The surface this binder covers is mostly one helix of the target, along with the loop and strand that follow it. Nonpolar side chains alternate there with lysines, so a partner meets greasy patches and positive charge side by side. The target is a nucleotidyltransferase domain-containing protein from an Omnitrophica bacterium, and the chain shown may be only one domain of it.

Target sequence: MLKTEAPIGQIVNEVADFLSKYIKVNKLILFGSYGSGNPSKESDFDIAVISEDLEKMTILERMKLFSKAAILVDSRVELKGFGRSEFLKPEKASLLKMIKEEGKVVYSD

The binder is an 80-residue minibinder with three helices. Helices 1 and 3 face the target.

Starting binder sequence: MSKRERLRVIYRAIEELIEFAREEIPNEEELRREVEQIIEEADEEIEEEDNMSEEEQLALVDRLFDRAEEAIRRYRRRRQ

Backbone model:
Amino acid sequence: MLKTEAPIGQIVNEVADFLSKYIKVNKLILFGSYGSGNPSKESDFDIAVISEDLEKMTILERMKLFSKAAILVDSRVELKGFGRSEFLKPEKASLLKMIKEEGKVVYSD
Amino acid sequence: MSKRERLRVIYRAIEELIEFAREEIPNEEELRREVEQIIEEADEEIEEEDNMSEEEQLALVDRLFDRAEEAIRRYRRRRQ
Repeated sequence: MLKTEAPIGQIVNEVADFLSKYIKVNKLILFGSYGSGNPSKESDFDIAVISEDLEKMTILERMKLFSKAAILVDSRVELKGFGRSEFLKPEKASLLKMIKEEGKVVYSD
Repeated sequence: MSKRERLRVIYRAIEELIEFAREEIPNEEELRREVEQIIEEADEEIEEEDNMSEEEQLALVDRLFDRAEEAIRRYRRRRQ
């Protein structure tokens, strides 16, 4: 219990600190995600990154930045990037709309 | 974070790169060659007992993504 809660809070702070060297991080939002895997195994930390600077980045640039964050901070971290404009008006029935409505904001600038 | 956990991130990045390359390089022979080069470079940088430093891990990530970007550029030029 205590160990699990402490790692996630520290992980969030470390992700924010790393990303902030390269982009303005408007929000980090924790959301649940089950890939095709078994939920009783090692849990991923699915974190949405909301940033106006992501709107200026290519898909490869985003993937590279997020891979570096995961490798430096925690292998369970899985980042999904969204621009600030799309966060303000997310597409209907989209993952982002679900994240905005049901996710837990764990960092905000 | 253990070496195994760090390698998991690198392999996940490789899988993402392959999927992205598949979208950008529809020619199967070109795709296969580029995928083989990505995997070969990753294998050269990773040893079972080697404890990669933070700088080495970041540099590997840089090289993998730079190679993928160059492969897509080469493909696009050849389509001309």

In this starting model, binder F65 and F20 meet target L60, binder L58 meets K68 and L72, and binder D62 forms salt bridges with K64 and K68. Binder V9 rests on A70, I71 and S75, while R12 hydrogen-bonds to the backbone of S75 and V77. Every structure here is a computer prediction, and so is every verdict on binding; nothing was tested at the bench. The starting design is the first template, and each variant is compared with the template of the moment.

Problem: Compare the E5A/F65N/E69V variant with the template: which is predicted to bind the target more tightly?

Solution: The template, by a large predicted margin. Binder F65, on helix 3, covers target L60, M63 and K64, and E69 lies against L60 one turn further on. E5, on helix 1, only grazes S75. The variant has no reliable modelled pose, so its new contacts can't be read. One plausible reason is that polar asparagine is a poor replacement for an aromatic ring on a nonpolar patch.

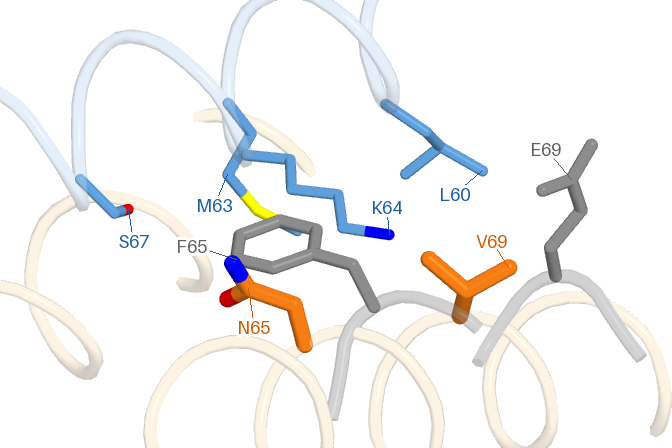
Close-up of F65N and E69V near target residues L60, M63, K64 and S67, with old side chains gray, new ones orange and the target's residues blue. Each close-up shows one of several predicted models, with close polar atoms joined by dashes; some don't hold up in repeat predictions, and the text doesn't count them.

Problem: Does R8K/Q57V/F65A impair the predicted binding of this binder to the target?

Solution: Yes, predicted binding is badly impaired. In the template, helix 3 places Q57 on target I71 and F65 on L60, M63 and K64, while R8 on helix 1 scarcely reaches S75. Again the model settles on no dependable pose. Alanine is much smaller than phenylalanine and probably leaves that patch underfilled, though the three edits can't be separated.

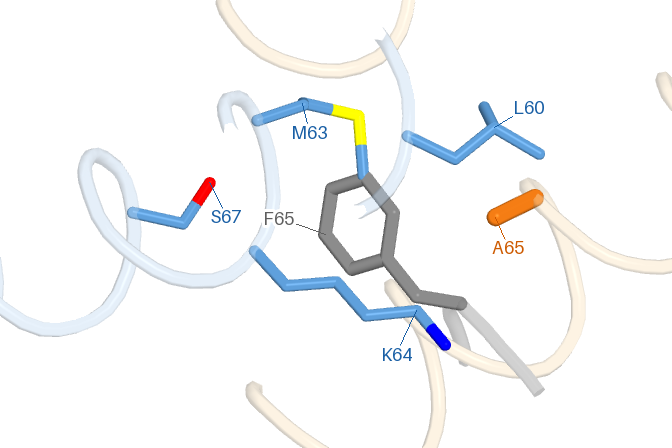
Close-up of F65A near target residues L60, M63, K64 and S67.

Problem: Is it true, as my colleague thinks, that the M1H/L58V/E69F variant is predicted to bind the target more poorly than the template?

Solution: Yes, your colleague is right, and the predicted loss is large. M1, in the loop at the binder's start, covers target I71, D74 and S75; H1 holds no steady contact. V58 keeps K68 but loses L72, perhaps because valine is shorter than leucine. F69 still meets L60, yet F20 lets go of L60 and D62 loses its salt bridge with K64.

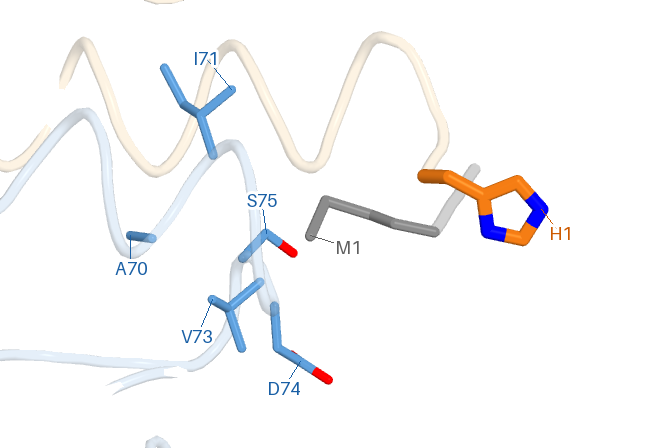
Close-up of M1H near target residues A70, I71, V73, D74 and S75.

Problem: Could you advise me whether E54F/Q57M/V61R weakens or strengthens the predicted grip on the target?

Solution: It weakens it greatly, according to the prediction. All three edits are on helix 3, and the new side chains do find partners: F54 touches target I71 and L72, M57 stays on I71, and R61 hydrogen-bonds to S67 and the backbone of K64. But D62 loses its salt bridges with both K64 and K68, and L58 loses L72. Arginine's positive charge is probably unwelcome beside those two lysines.

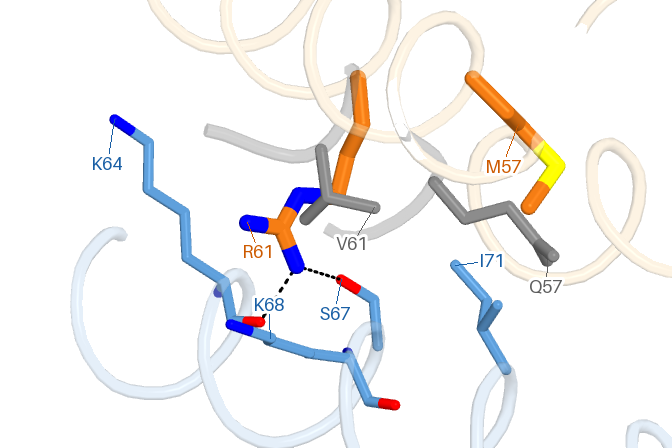
Close-up of V61R and Q57M near target residues K64, S67, K68 and I71.

Problem: True or false: with L58F/D62F/E69H, the binder is no longer predicted to bind the target as well as the template.

Solution: True; it is predicted to bind less well. The binder also takes up a different pose. F58 has no steady partner where L58 covered K68 and L72, and H69 now reaches S67 instead of L60. F62 lands on target I59 and M63, but an uncharged ring can't replace the salt bridges D62 made with K64 and K68, which may account for part of the loss.

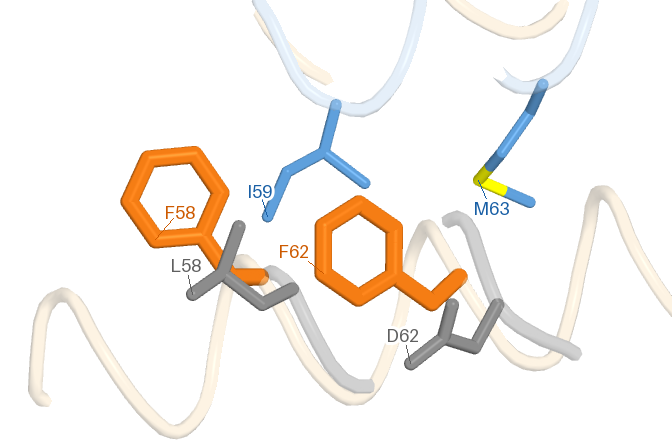
Close-up of D62F and L58F near target residues I59 and M63, with the old binder laid onto the new pose.

Problem: Explain what V9Y/E16L/L17G does to the predicted binding of the binder.

Solution: It impairs predicted binding. All three edits are on helix 1. Y9 still touches target A70 and adds S67 and V77, but gives up I71 and S75. L16 takes away a negative charge that sat near target E78 and meets M63 instead. G17 barely grazes L60. Meanwhile R12 loses its hydrogen bonds to the backbone of S75 and V77; tyrosine's extra bulk at position 9 may have disturbed that neighborhood.

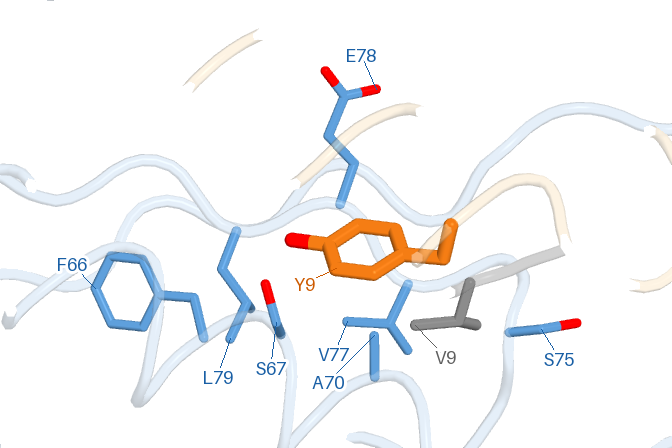
Close-up of V9Y near target residues F66, S67, A70, S75, V77, E78 and L79.

Problem: Compare the E16Q/I46V/E48G variant with the template: which is predicted to bind the target more tightly?

Solution: The variant, and it becomes the new template with all three edits. On helix 1, E16 sat close to target E78, negative facing negative. Q16 is neutral and rests on M63, so relief of that repulsion is a reasonable guess at the cause. I46 and E48, on helix 2, have no steady target contact before or after editing. R8 also gains a contact with target R76.

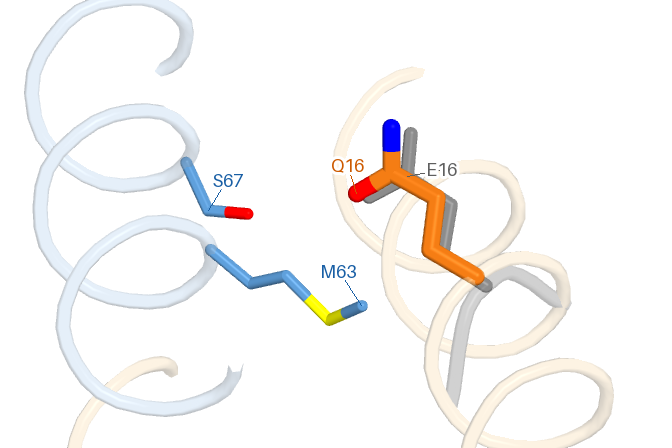
Close-up of E16Q near target residues M63 and S67.

Problem: Does E5L/L17I/V61W impair the predicted binding of this binder to the target?

Solution: Yes, and the predicted loss is large. L5 only grazes target S75, which E5 had covered, and I17 makes as little contact as L17 did. On helix 3, W61 keeps V61's contacts with K68 and I71 and adds S67. R8 loses its contact with R76. Tryptophan may simply be too bulky for this spot, but the contacts alone don't explain so large a drop.

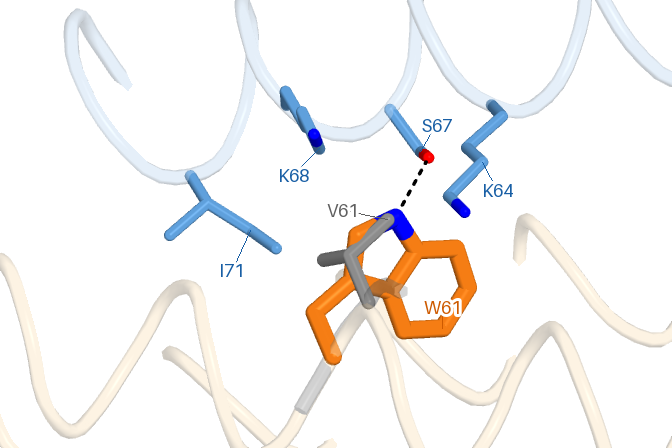
Close-up of V61W near target residues K64, S67, K68 and I71.

Problem: Is it true, as my colleague thinks, that the E5S/L17Y/F65L variant is predicted to bind more poorly than the template?

Solution: Yes, your colleague's view matches the prediction. There are gains: S5 hydrogen-bonds to target S75, Y17 covers I59 and M63, and Q16 hydrogen-bonds to E78. Against them, L65 keeps M63 and K64 but loses S67, F20 leaves L60, and D62 loses its salt bridge with K64. Leucine is smaller than phenylalanine and has no ring, so it may cover this patch less fully.

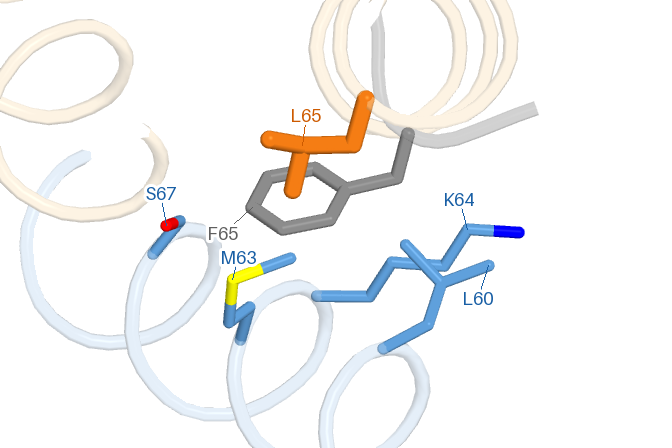
Close-up of F65L near target residues L60, M63, K64 and S67.

Problem: Could you advise me whether E40A/E49K/E69M weakens or strengthens the predicted grip on the target?

Solution: It strengthens it greatly, by prediction, and all three edits pass into the new template. A40, on helix 2, and K49, in the loop after it, have no steady target contact, just like the residues they replace. On helix 3, M69 stays on target L60 and adds E61. Nonpolar methionine probably suits L60 better than charged glutamate. The gain comes even though R12 loses its bond to the backbone of S75 and E5 now sits near E42, a like charge.

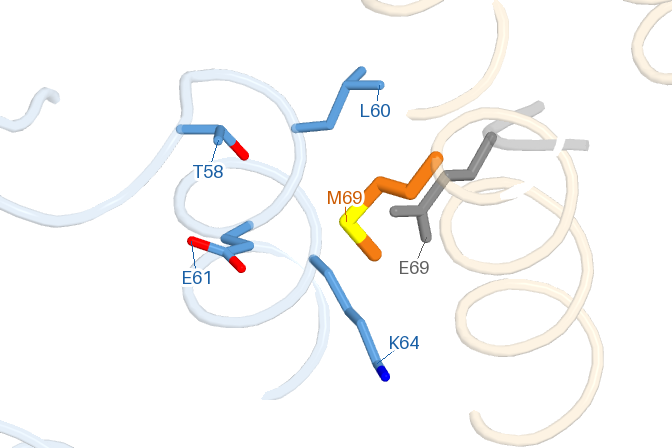
Close-up of E69M near target residues T58, L60, E61 and K64.

Problem: True or false: with R8V/L58Q/F65P, the binder is no longer predicted to bind the target as well as the template.

Solution: True; it is predicted to bind far less well. In the template, R8 forms a salt bridge with target D44 and covers S75 and R76, L58 spans K68, I71 and L72, and F65 holds L60, M63 and K64. The variant has no trustworthy pose to compare. Valine has no charge to offer D44, which could be one part of the loss.

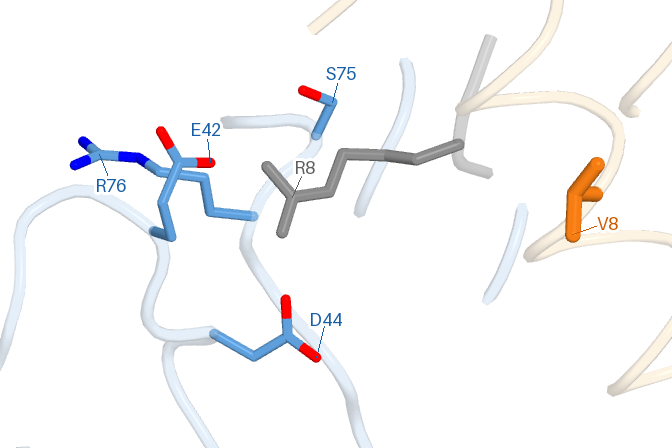
Close-up of R8V near target residues E42, D44, S75 and R76, with the variant laid onto the earlier design's pose.

Problem: Explain what V9L/R12L/V61H does to the predicted binding of the binder.

Solution: It impairs predicted binding severely. L9 keeps target I71 and S75 but drops S67 and A70. L12 has no steady contact, where R12 hydrogen-bonded to the backbone of V77 and lay against E78; leucine's nonpolar side chain can't make that bond, a likely cost. H61 gains K68, I71 and a hydrogen bond to S67, yet R8 loses its salt bridge with D44.

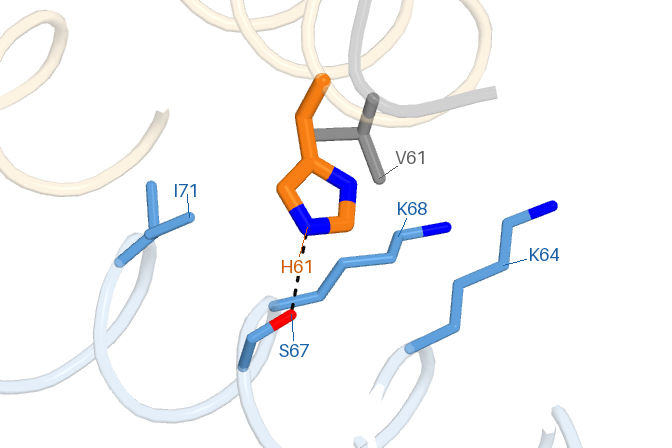
Close-up of V61H near target residues K64, S67, K68 and I71, with the old binder laid onto the new pose.

Problem: Compare the F20M/E54W/M69H variant with the template: which is predicted to bind the target more tightly?

Solution: The template, by a wide predicted margin. On helix 1, M20 keeps target I59 but trades L60 for M63. On helix 3, W54 adds I71 to L72, while H69 keeps L60 and loses E61. R8 also drops S75 and R76. Losing F20's aromatic ring may weaken the cover over L60, though any of the three edits could be responsible.

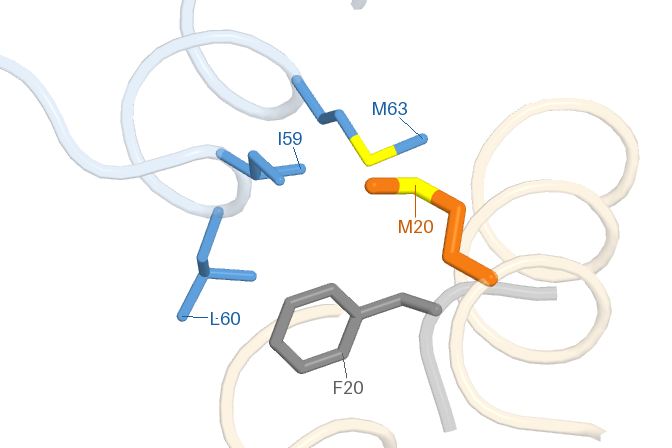
Close-up of F20M near target residues I59, L60 and M63.

Problem: Does E5N/L17Q/E24K impair the predicted binding of this binder to the target?

Solution: Yes, it is predicted to do so severely. All three edits are on helix 1. N5 removes the like charge near target E42, and Q17 gains M63, but K24 loses I59. The pose shifts: R12 swaps the backbone of V77 for a salt bridge with D44, and R8 lets go of S75 and R76. The shift may matter more than any single swap.

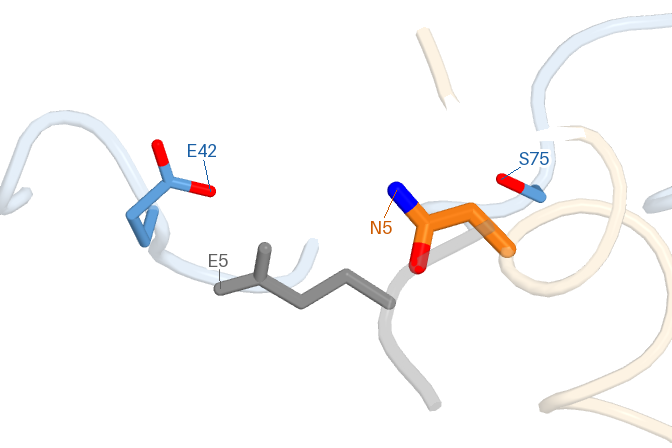
Close-up of E5N near target residues E42 and S75.

Problem: Is it true, as my colleague thinks, that the I10N/F20L/L58A variant is predicted to bind more poorly than the template?

Solution: Yes, the prediction agrees, and the gap is large. On helix 3, L58 covers target K68, I71 and L72; A58 barely grazes K68, as expected of so small a side chain. On helix 1, L20 keeps I59 but loses L60, while N10 gains I71. The lost nonpolar cover is the likeliest reason, shared between positions 20 and 58.

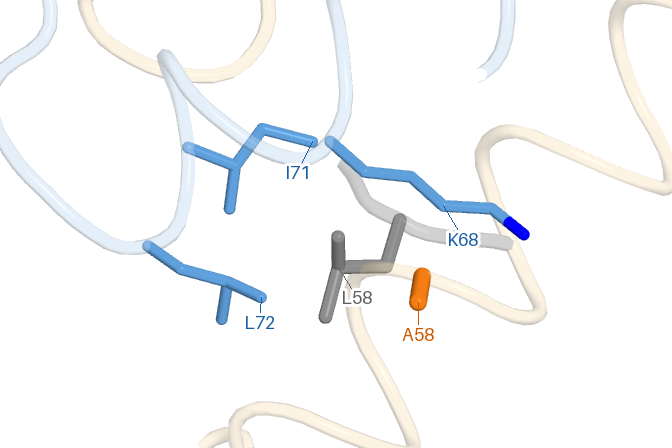
Close-up of L58A near target residues K68, I71 and L72.

Problem: Could you advise me whether E47D/N51E/M52F weakens or strengthens the predicted grip on the target?

Solution: Neither; the predicted grip is essentially unchanged, and the template stays as it was. These residues lie at the end of helix 2 and in the loop after it, and none has a steady target contact before or after. That distance probably explains the result. V61 gains a contact with target I71, with no clear benefit.

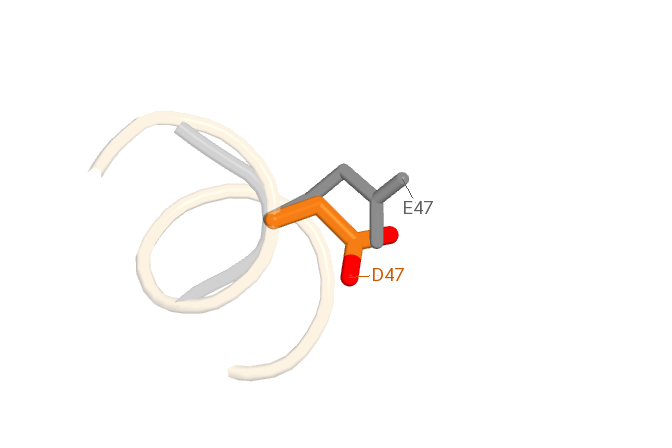
Close-up of E47D, where no target residue is close enough to be drawn.

Problem: True or false: with R12Y/Q57P/F65P, the binder is no longer predicted to bind the target as well as the template.

Solution: True; it is predicted to bind far less well. Yet the contacts look rich. Y12 touches target F66, S67, A70 and E78 and hydrogen-bonds to the backbone of L79, and both prolines keep the contacts of the residues they replace. D66 does lose its salt bridge with K64. Prolines tend to disrupt helices, and two in helix 3 may cost more than the contacts reveal.

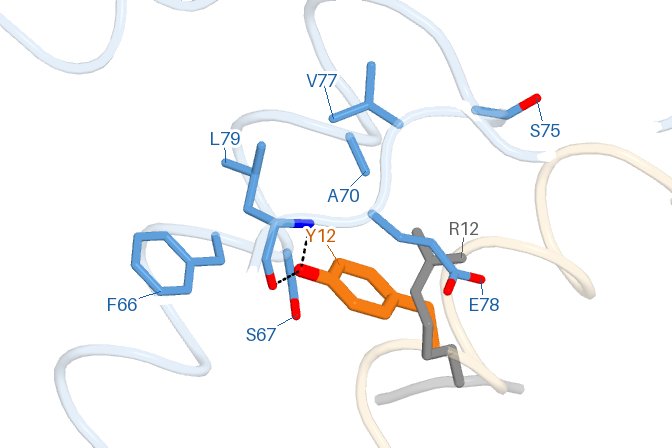
Close-up of R12Y near target residues F66, S67, A70, S75, V77, E78 and L79.

The best design overall is therefore the template that gained E40A/E49K/E69M on top of E16Q/I46V/E48G. It is predicted to bind far better than the starting binder.

Final binder sequence: MSKRERLRVIYRAIEQLIEFAREEIPNEEELRREVEQIIAEADEEVEGKDNMSEEEQLALVDRLFDRAMEAIRRYRRRRQ

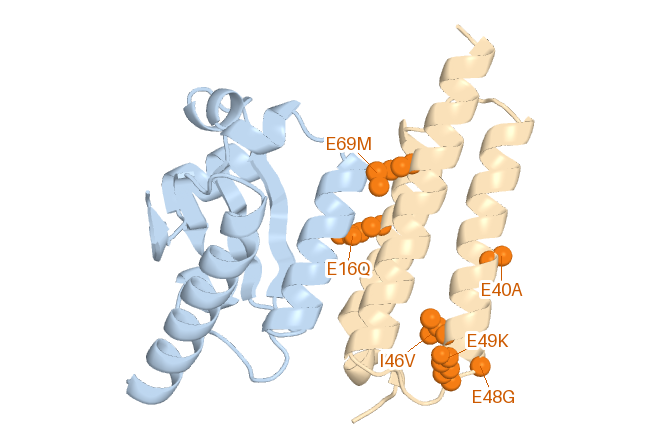
The whole final complex, with the target in pale blue, the binder in pale orange and the side chains that differ from the start as orange spheres.

What does this target want from a binder? The predictions favor a large aromatic at position 65, over target L60, M63 and K64: asparagine, alanine, leucine and proline all appear in weaker variants. They also favor phenylalanine at 20 and leucine at 58, where every replacement tried comes with a loss. Between these nonpolar contacts, acids at 62 and 66 answer the target's lysines, and arginines at 8 and 12 serve D44 and the backbone of V77. Position 61 seems best left as a small valine, since arginine, tryptophan and histidine all accompany large losses.

Avoid placing a negative charge near target E78; neutral glutamine at 16 is part of a better design, although leucine there appears in a worse one. Methionine at 69 accompanies the largest gain, but valine, phenylalanine and histidine do not share it, so being nonpolar is not enough. Prolines in helix 3 look risky. Because edits always came in threes, these are leanings, not proofs for single residues.